Student: The target is MJ0530, an uncharacterized ZPR1-like protein from Methanocaldococcus jannaschii: MENVQRLDCPVCGGKGTFVITSHQIDIPYFGPVLETTMICEKCNFRRSDVFPLEVREPKKYILKIESERDLNKRVVRSSSAYIQIPELGVEIKPGPLAEGFVSNVEGVLNRVDNILQTLIRWAETEEQKKKAEELRERIKKLKEGKEEATLILIDPLGHSAIIGEGVEEEILSEEEVEKLKEGIVIMDLDKDKEKEKE

The starting binder is this nanobody: DVQLVESGGGLVQPGGSLRLSCAASGFTSSLYLMGWFRQAPGKEREFIGTIISGGGQTWYAVSEKGRFTISRDNSKNTLYLQMNSLRPEDTAVYYCARRDLLNPYRGYTYWGQGTLVTVSS

Here is the predicted structure of the unmutated complex.
């Protein structure tokens, strides 16, 4: 069932312009998840995120992408997760601008490819452009099963997972969780947190 | 400071009913989830159900569908859990929790101290 709310925008202050849509998705082997989309009609701030409804342990997931079968494995990513593909030198960090989603491994690769396309359009040097184009070709080969890479998903809050056979899981220690949280860029949109910090 | 305080737990016979309350104070966020969890001895904390701010949409764990009802009194900033047809396996400490949906990447879930429900004949 879908829920829709209107609030004043916490980014631009627009009265009643901030529209939040929420609905539950039941994900096999992960559990119930609330998926939200927030859009301000005035300033065009947009964010989507994923919130598991059950308590989950902070974990690191590792999947070696070896074939097209790996591309179909489910990925649940919240805005608190790091995504890494070491062979490509790619890291997507958590934070207020990070997007949560329910997709699969191919969808993660497509998101990386979209970032690379943007980098090509805004490249300051030919070297930057060539590097991004090279990475895009490698992503194409990964999707075709012609290259291998490692997908790593690290969520210090336990809100994310890669689901499927052959996925390695590691429970994060308390010390690891604290270090990972310290690295998250913070933009407080919630007045409760501002009061606590003062 | 923010605070969640559960109340209403106690001893009840199988088949009975109980209503738990969770009083929230100090929160100013306008977009949140508030919900109920429980933890039986020797088991992991289990999700029961949650309500979103605003329109009051609720979501329940499949196992609890039909016996438990979550409601909210906006004027008192209080969340309720109505439990019917109670069974001995419902014996647990019941926790209220609140999650800010505007800053989810920070992962702050606020928990109450819990209230004990014992179901026995």
């Amino acid at each position: 069932m879908e829920n829709v709310q209107r609030l004043d925008c916490p980014v631009c202050g627009g009265k009643g312009t901030f529209v939040i849509t929420s609905h539950q998705i039941d994900i096999p082997y992960f559990g119930p998840v609330l998926e939200t989309t927030m859009i301000c009609e005035k300033c065009n701030f947009r964010r989507s995120d994923v919130f598991p409804l059950e308590v989950r342990e902070p974990k690191k997931y590792i999947l070696k992408i070896e074939s097209e079968r790996d591309l179909n494995k489910r990925v649940v990513r919240s805005s608190s997760a790091y995504i890494q593909i070491p062979e490509l030198g790619v890291e997507i960090k958590p934070g207020p601008l990070a997007e949560g989603f329910v997709s699969n491994v191919e969808g993660v690769l497509n998101r990386v490819d979209n970032i690379l396309q943007t980098l090509i359009r805004w490249a300051e040097t030919e070297e930057q452009k060539k590097k991004a184009e090279e990475l895009r070709e490698r992503i194409k080969k990964l999707k075709e099963g012609k290259e291998e890479a490692t997908l790593i998903l690290i969520d210090p809050l336990g809100h994310s997972a890669i689901i499927g056979e052959g996925v390695e899981e590691e429970i994060l220690s308390e010390e690891e969780v604290e270090k990972l949280k310290e690295g998250i860029v913070i933009m407080d949109l919630d007045k409760d947190k501002e009061k606590e910090k003062e | 400071d923010v605070q969640l305080v559960e109340s209403g737990g106690g001893l009840v016979q199988p088949g009975g009913s109980l209503r738990l309350s969770c009083a929230a104070s100090g929160f100013t966020s306008s977009l949140y989830l508030m919900g109920w969890f429980r933890q039986a001895p020797g088991k992991e904390r289990e999700f029961i159900g949650t309500i979103i701010s605003g329109g009051g949409q609720t979501w329940y764990a499949v196992s609890e569908k039909g016996r438990f009802t979550i409601s909210r009194d906006n004027s008192k900033n209080t969340l309720y859990l109505q439990m019917n047809s109670l069974r001995p396996e419902d014996t647990a400490v019941y926790y209220c929790a609140r999650r800010d949906l505007l800053n989810p990447y920070r992962g702050y879930t606020y928990w109450g101290q819990g209230t004990l429900v014992t179901v026995s004949s």

Where do they meet?

Tutor: Everything said here about binding, structures and outcomes alike, is computed rather than measured. Numbering runs sequentially along each chain, not by an antibody scheme. The nanobody covers target strands bearing the hydrophobic I20, L34, M38 and F51. Its CDR2 loop meets the target's N-terminus, while CDR3 reaches the target loops around S79 and G95.

Student: Where does the S53K/R99I/N103Y/R106G variant stand relative to the start?

Tutor: Far behind in predicted binding. In the start, binder S53 makes a backbone hydrogen bond to target Q5, binder R99 bonds to the backbone of target P52, and binder R106 rests against target I186. Binder N103 makes only glancing contact. The variant cannot be placed reliably, so no single swap takes the blame.

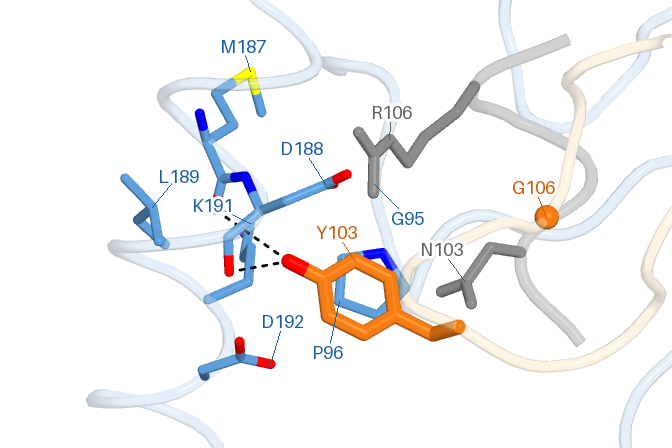
N103Y and R106G near target G95, P96, M187 and L189, with the old binder laid onto the new pose, old side chains gray, new ones orange and target residues blue. Each close-up shows one of several predicted models, with close polar atoms joined by dashes; some don't hold up in repeat predictions, and the text doesn't count them.

Student: Is the nanobody a worse binder after T28D/Y105W?

Tutor: Yes, it is predicted to bind far worse, with no dependable pose. Binder Y105 normally nestles among target S79, S80, G95, P96 and I184, where tryptophan may be too bulky. T28D also puts an acid near target D190 and D192. Either could be responsible.

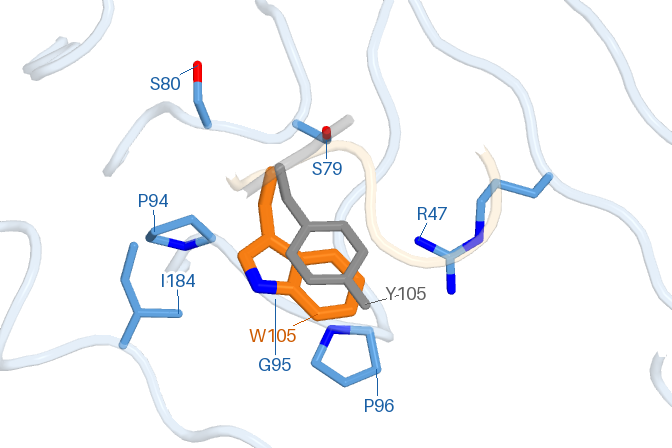
Y105W with target S79, S80, G95, P96 and I184.

Student: Could F27T/S29N/G54L/G107V boost binding?

Tutor: No, predicted binding drops sharply, and no trustworthy complex emerges. None of the original residues does more than graze the target, so their contacts don't explain it. Replacing two glycines and an aromatic residue may distort the binder's loops.

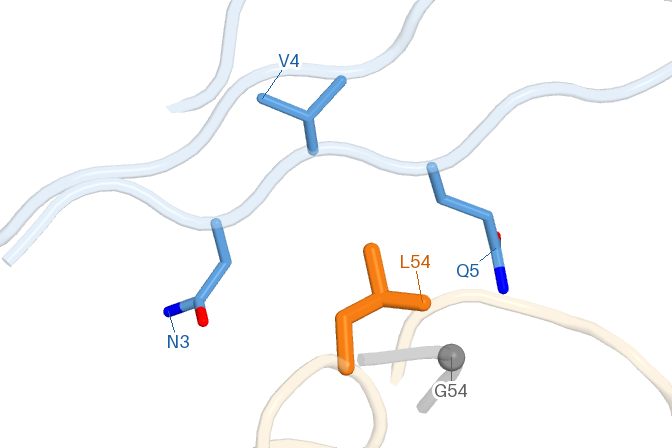
G54L with target N3, V4 and Q5.

Student: Which direction does binding move with L31V/Q57P?

Tutor: It stays about flat in the prediction, so the start remains the current lead. In CDR1, V31 touches target F18 where leucine touched I20 and M38. In CDR2, P57 keeps target N3 but loses M1. Binder L102 gains target P10 and F45, so gains and losses may cancel.

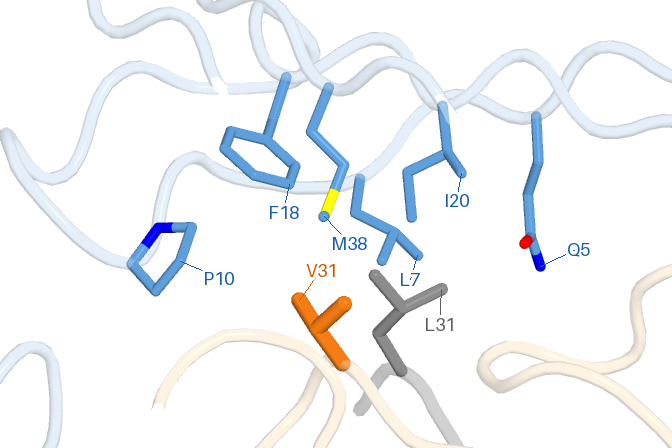
L31V with target F18, I20 and M38.

Student: Does I52M help or hurt?

Tutor: It hurts predicted binding. This CDR2 residue keeps target N3 and adds S22, and CDR1 gains hydrogen bonds to target D190. However, binder L31 loses target M38, and binder Q57 loses target M1. Flexible methionine may seat the loop less well than branched isoleucine.

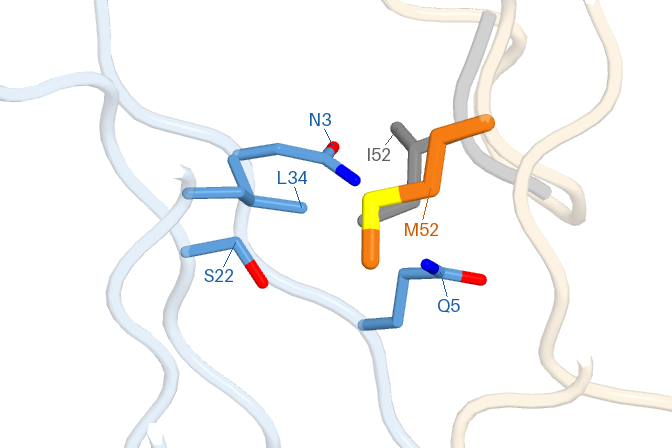
I52M with target N3, Q5, S22 and L34.

Student: Where does L33V stand against the current lead?

Tutor: Behind it, as modelled. Binder L33 in CDR1 leans on target L34, which the shorter valine hardly reaches. The pose shifts, with binder L31 losing target I20 and M38, and binder W59 losing target L34. Leucine's length seems to support the surrounding hydrophobic contacts.

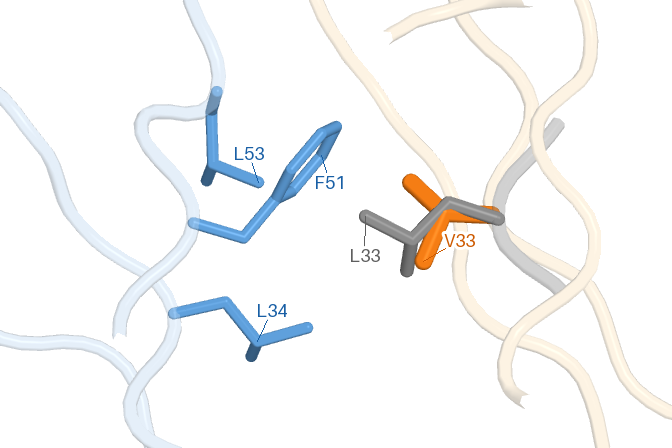
L33V with target L34, F51 and L53.

Student: Is binding worse after F27R/S53N?

Tutor: Yes, it is computed to be worse. Binder F27 has no steady partner, whereas arginine forms salt bridges with target D190 and E194. But binder N53 lacks serine's backbone hydrogen bond to target Q5, and binder L31 loses target M38. The new charge pairs apparently do not cover the cost, though the two swaps cannot be separated here.

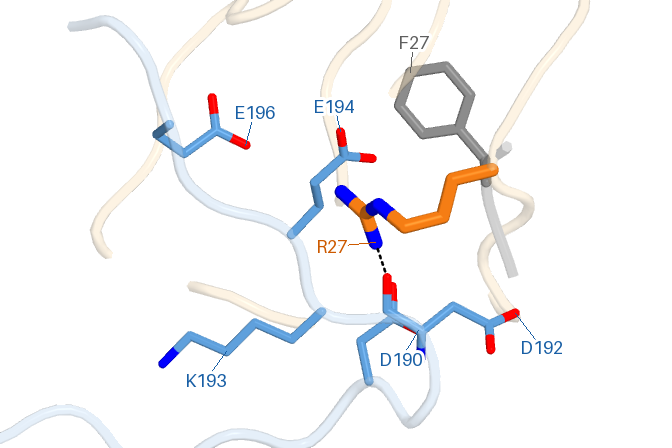
F27R with target D190, D192, K193 and E194.

Student: Could S29G/L31I strengthen binding?

Tutor: Yes, it is expected to, and this variant becomes the current lead. Binder G29 gives up a faint contact with target D190. Binder I31 keeps target I20 and trades M38 for L7, while binder L102 gains target P10. Isoleucine may suit this hydrophobic patch, or glycine may relax CDR1; the credit belongs to the pair.

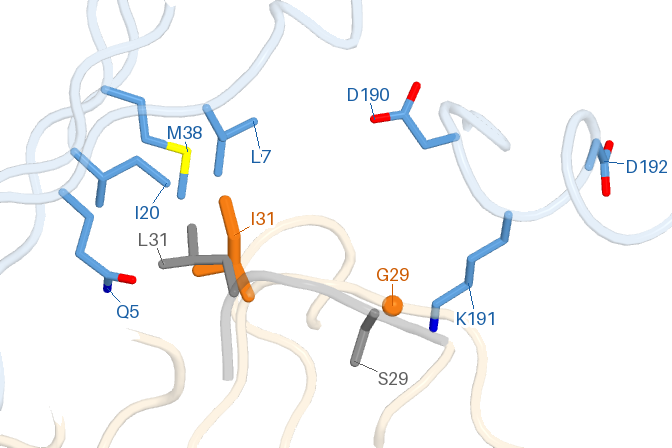
L31I and S29G with target L7, I20, M38 and D190.

Student: Which way does binding move with Q57P alone?

Tutor: Hardly at all in the prediction, and the swap is not kept. Proline holds target N3 but loses M1, and binder W59 loses target N3. New hydrogen bonds from binder T28 and N103 to target D190 and M187 may compensate.

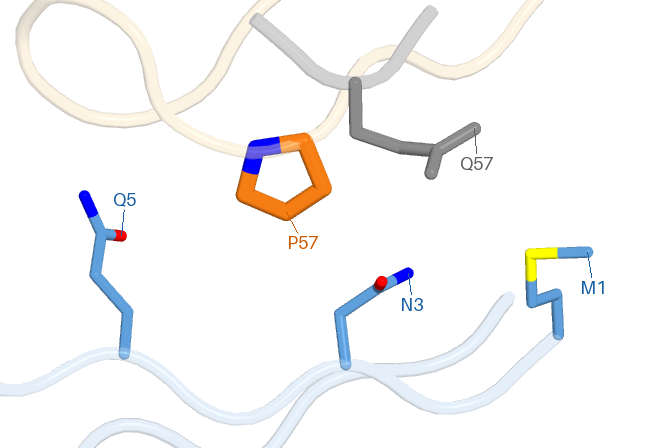
Q57P with target M1, N3 and Q5.

Student: Does G56D help or hurt?

Tutor: Neither, as computed, so the current lead stays. Binder G56 in CDR2 has no lasting contact, and aspartate only brushes target Q5. Binder S53 loses its bond to that glutamine, perhaps offset by binder I52 meeting it and binder I31 reaching target M38.

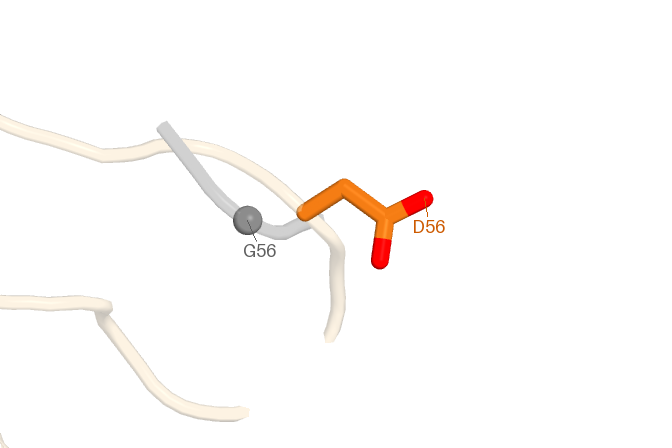
G56D, with no target residue close enough to be drawn.

Student: Where does S53L stand relative to the current lead?

Tutor: Far behind in predicted binding, with no reliable pose. Binder S53 lies close enough to target Q5 for a backbone hydrogen bond, so a larger side chain probably lacks room. That fits the poor variants containing S53K and S53N, although those include other swaps.

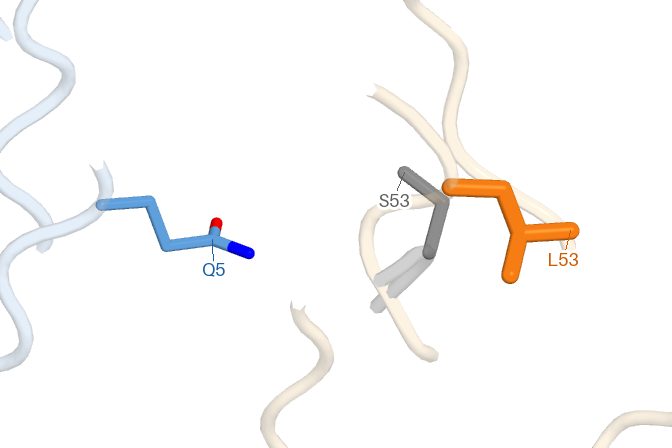
S53L with target Q5.

Student: Is the nanobody a worse binder after P104H?

Tutor: No, it is predicted to bind better, and P104H joins S29G/L31I in the current lead. Proline in CDR3 lies against target F51. Histidine keeps that contact and adds hydrogen bonds to target D49 and H159. Its ring can both pack and hydrogen bond, which plausibly suits this partly polar spot.

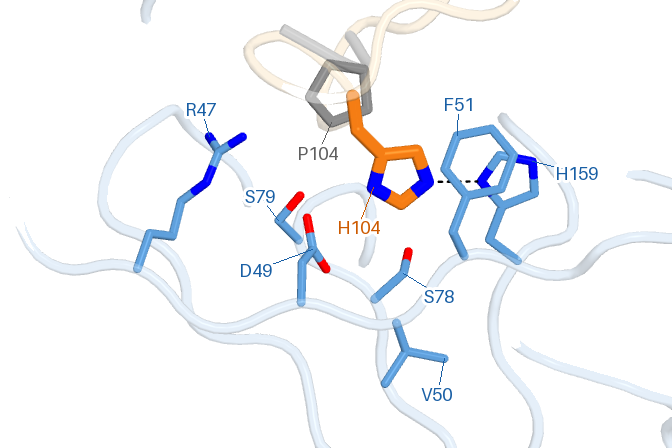
P104H with target D49, F51 and H159.

Student: Could Q57P boost binding in this background?

Tutor: No, modelled binding stays level, and the current lead is unchanged. Proline still touches target N3 but cannot make glutamine's hydrogen bond to it. Other contacts are traded: binder R99 gains target H159, for example, while binder W59 loses target Q24.

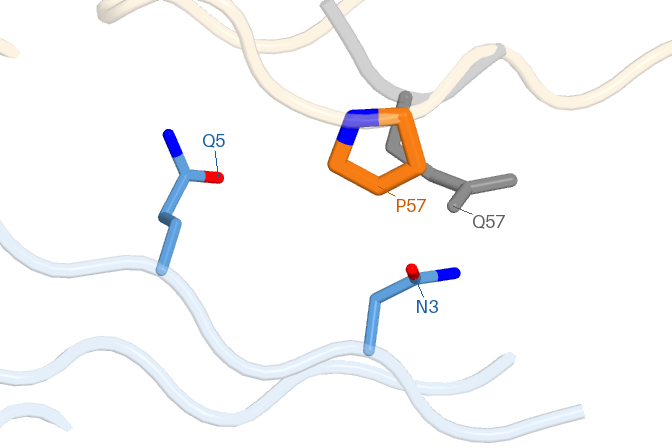
Q57P with target N3 and Q5.

Student: Which direction does binding take with G56D/T58A?

Tutor: The prediction is about flat, so neither swap is kept. Binder position 56 loses a light touch on target Q5, and position 58 picks one up on target M1. The pose shifts, and binder W59 bonds to the backbone of target M1 while losing Q24. Both swapped positions appear peripheral.

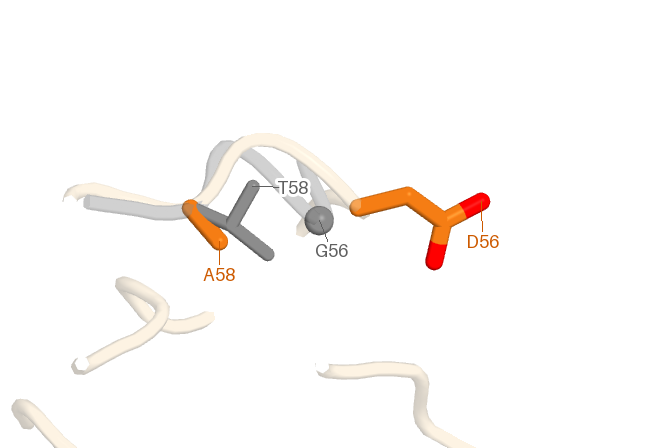
T58A and G56D, with no target residue near enough to be drawn.

Student: Does I31V/Q57P/T58A/H104P help or hurt?

Tutor: It helps predicted binding, making this the current lead. Binder V31 keeps target F18 and exchanges L7 and I20 for P10. Binder P57 touches target M1 and N3 without glutamine's hydrogen bond, and binder position 58 still has no steady partner. Restoring binder P104 gives up target D49, F51 and H159 for S79 and G95.

The pose shifts too: binder I52 gains target Q5, I20 and L34, while binder L33, R99 and W111 each lose a contact. Since Q57P alone is neutral and histidine beats proline in the earlier background, the combination probably works by reseating the nanobody. No single swap can claim the gain.

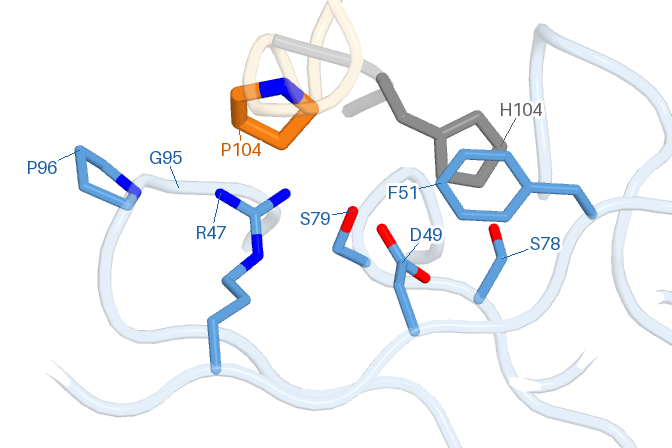
H104P with target D49, F51, S79 and G95.

Student: Which design is best overall?

Tutor: That last variant, which is predicted to bind far better than the start and differs from it by S29G/L31V/Q57P/T58A: DVQLVESGGGLVQPGGSLRLSCAASGFTGSVYLMGWFRQAPGKEREFIGTIISGGGPAWYAVSEKGRFTISRDNSKNTLYLQMNSLRPEDTAVYYCARRDLLNPYRGYTYWGQGTLVTVSS

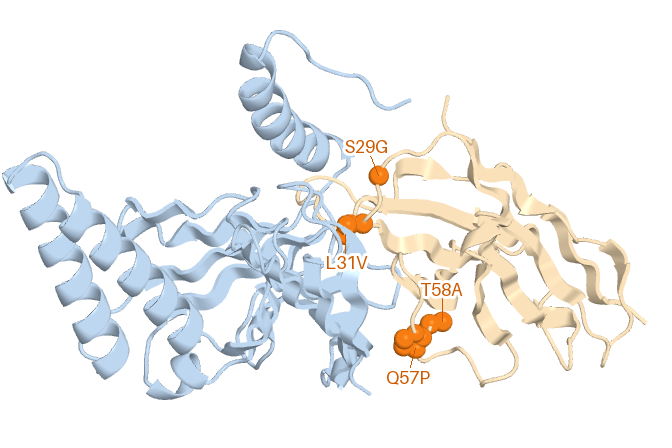
The whole final complex, with the target pale blue, the binder pale orange and side chains that differ from the start as orange spheres.

Student: What does this target want from a binder?

Tutor: The predictions favor well-fitted hydrophobic side chains across its strands. Binder L33 and L101 cover target F51, while binder V31 and L102 meet target P10 and F18. Binder I52 and W59 share target L34, and framework F37 and F47 cover the target loop from L53 to V55. Backbone hydrogen bonds tie CDR2 to target Q5 and CDR3 to target R47, with binder Y105 against target P94, G95 and I184.

On the binder, they favor leucine at 33, isoleucine at 52, a small serine at 53 and probably tyrosine at 105. The improved variants pair glycine at 29 with isoleucine or valine at 31. Histidine or proline can serve at 104, depending on the other swaps, and positions 56 to 58 tolerate the changes tried. They argue against adding bulk at 53, shortening 33, placing methionine at 52, or counting on salt bridges to the target's charged tail to make up for lost contacts on its strands.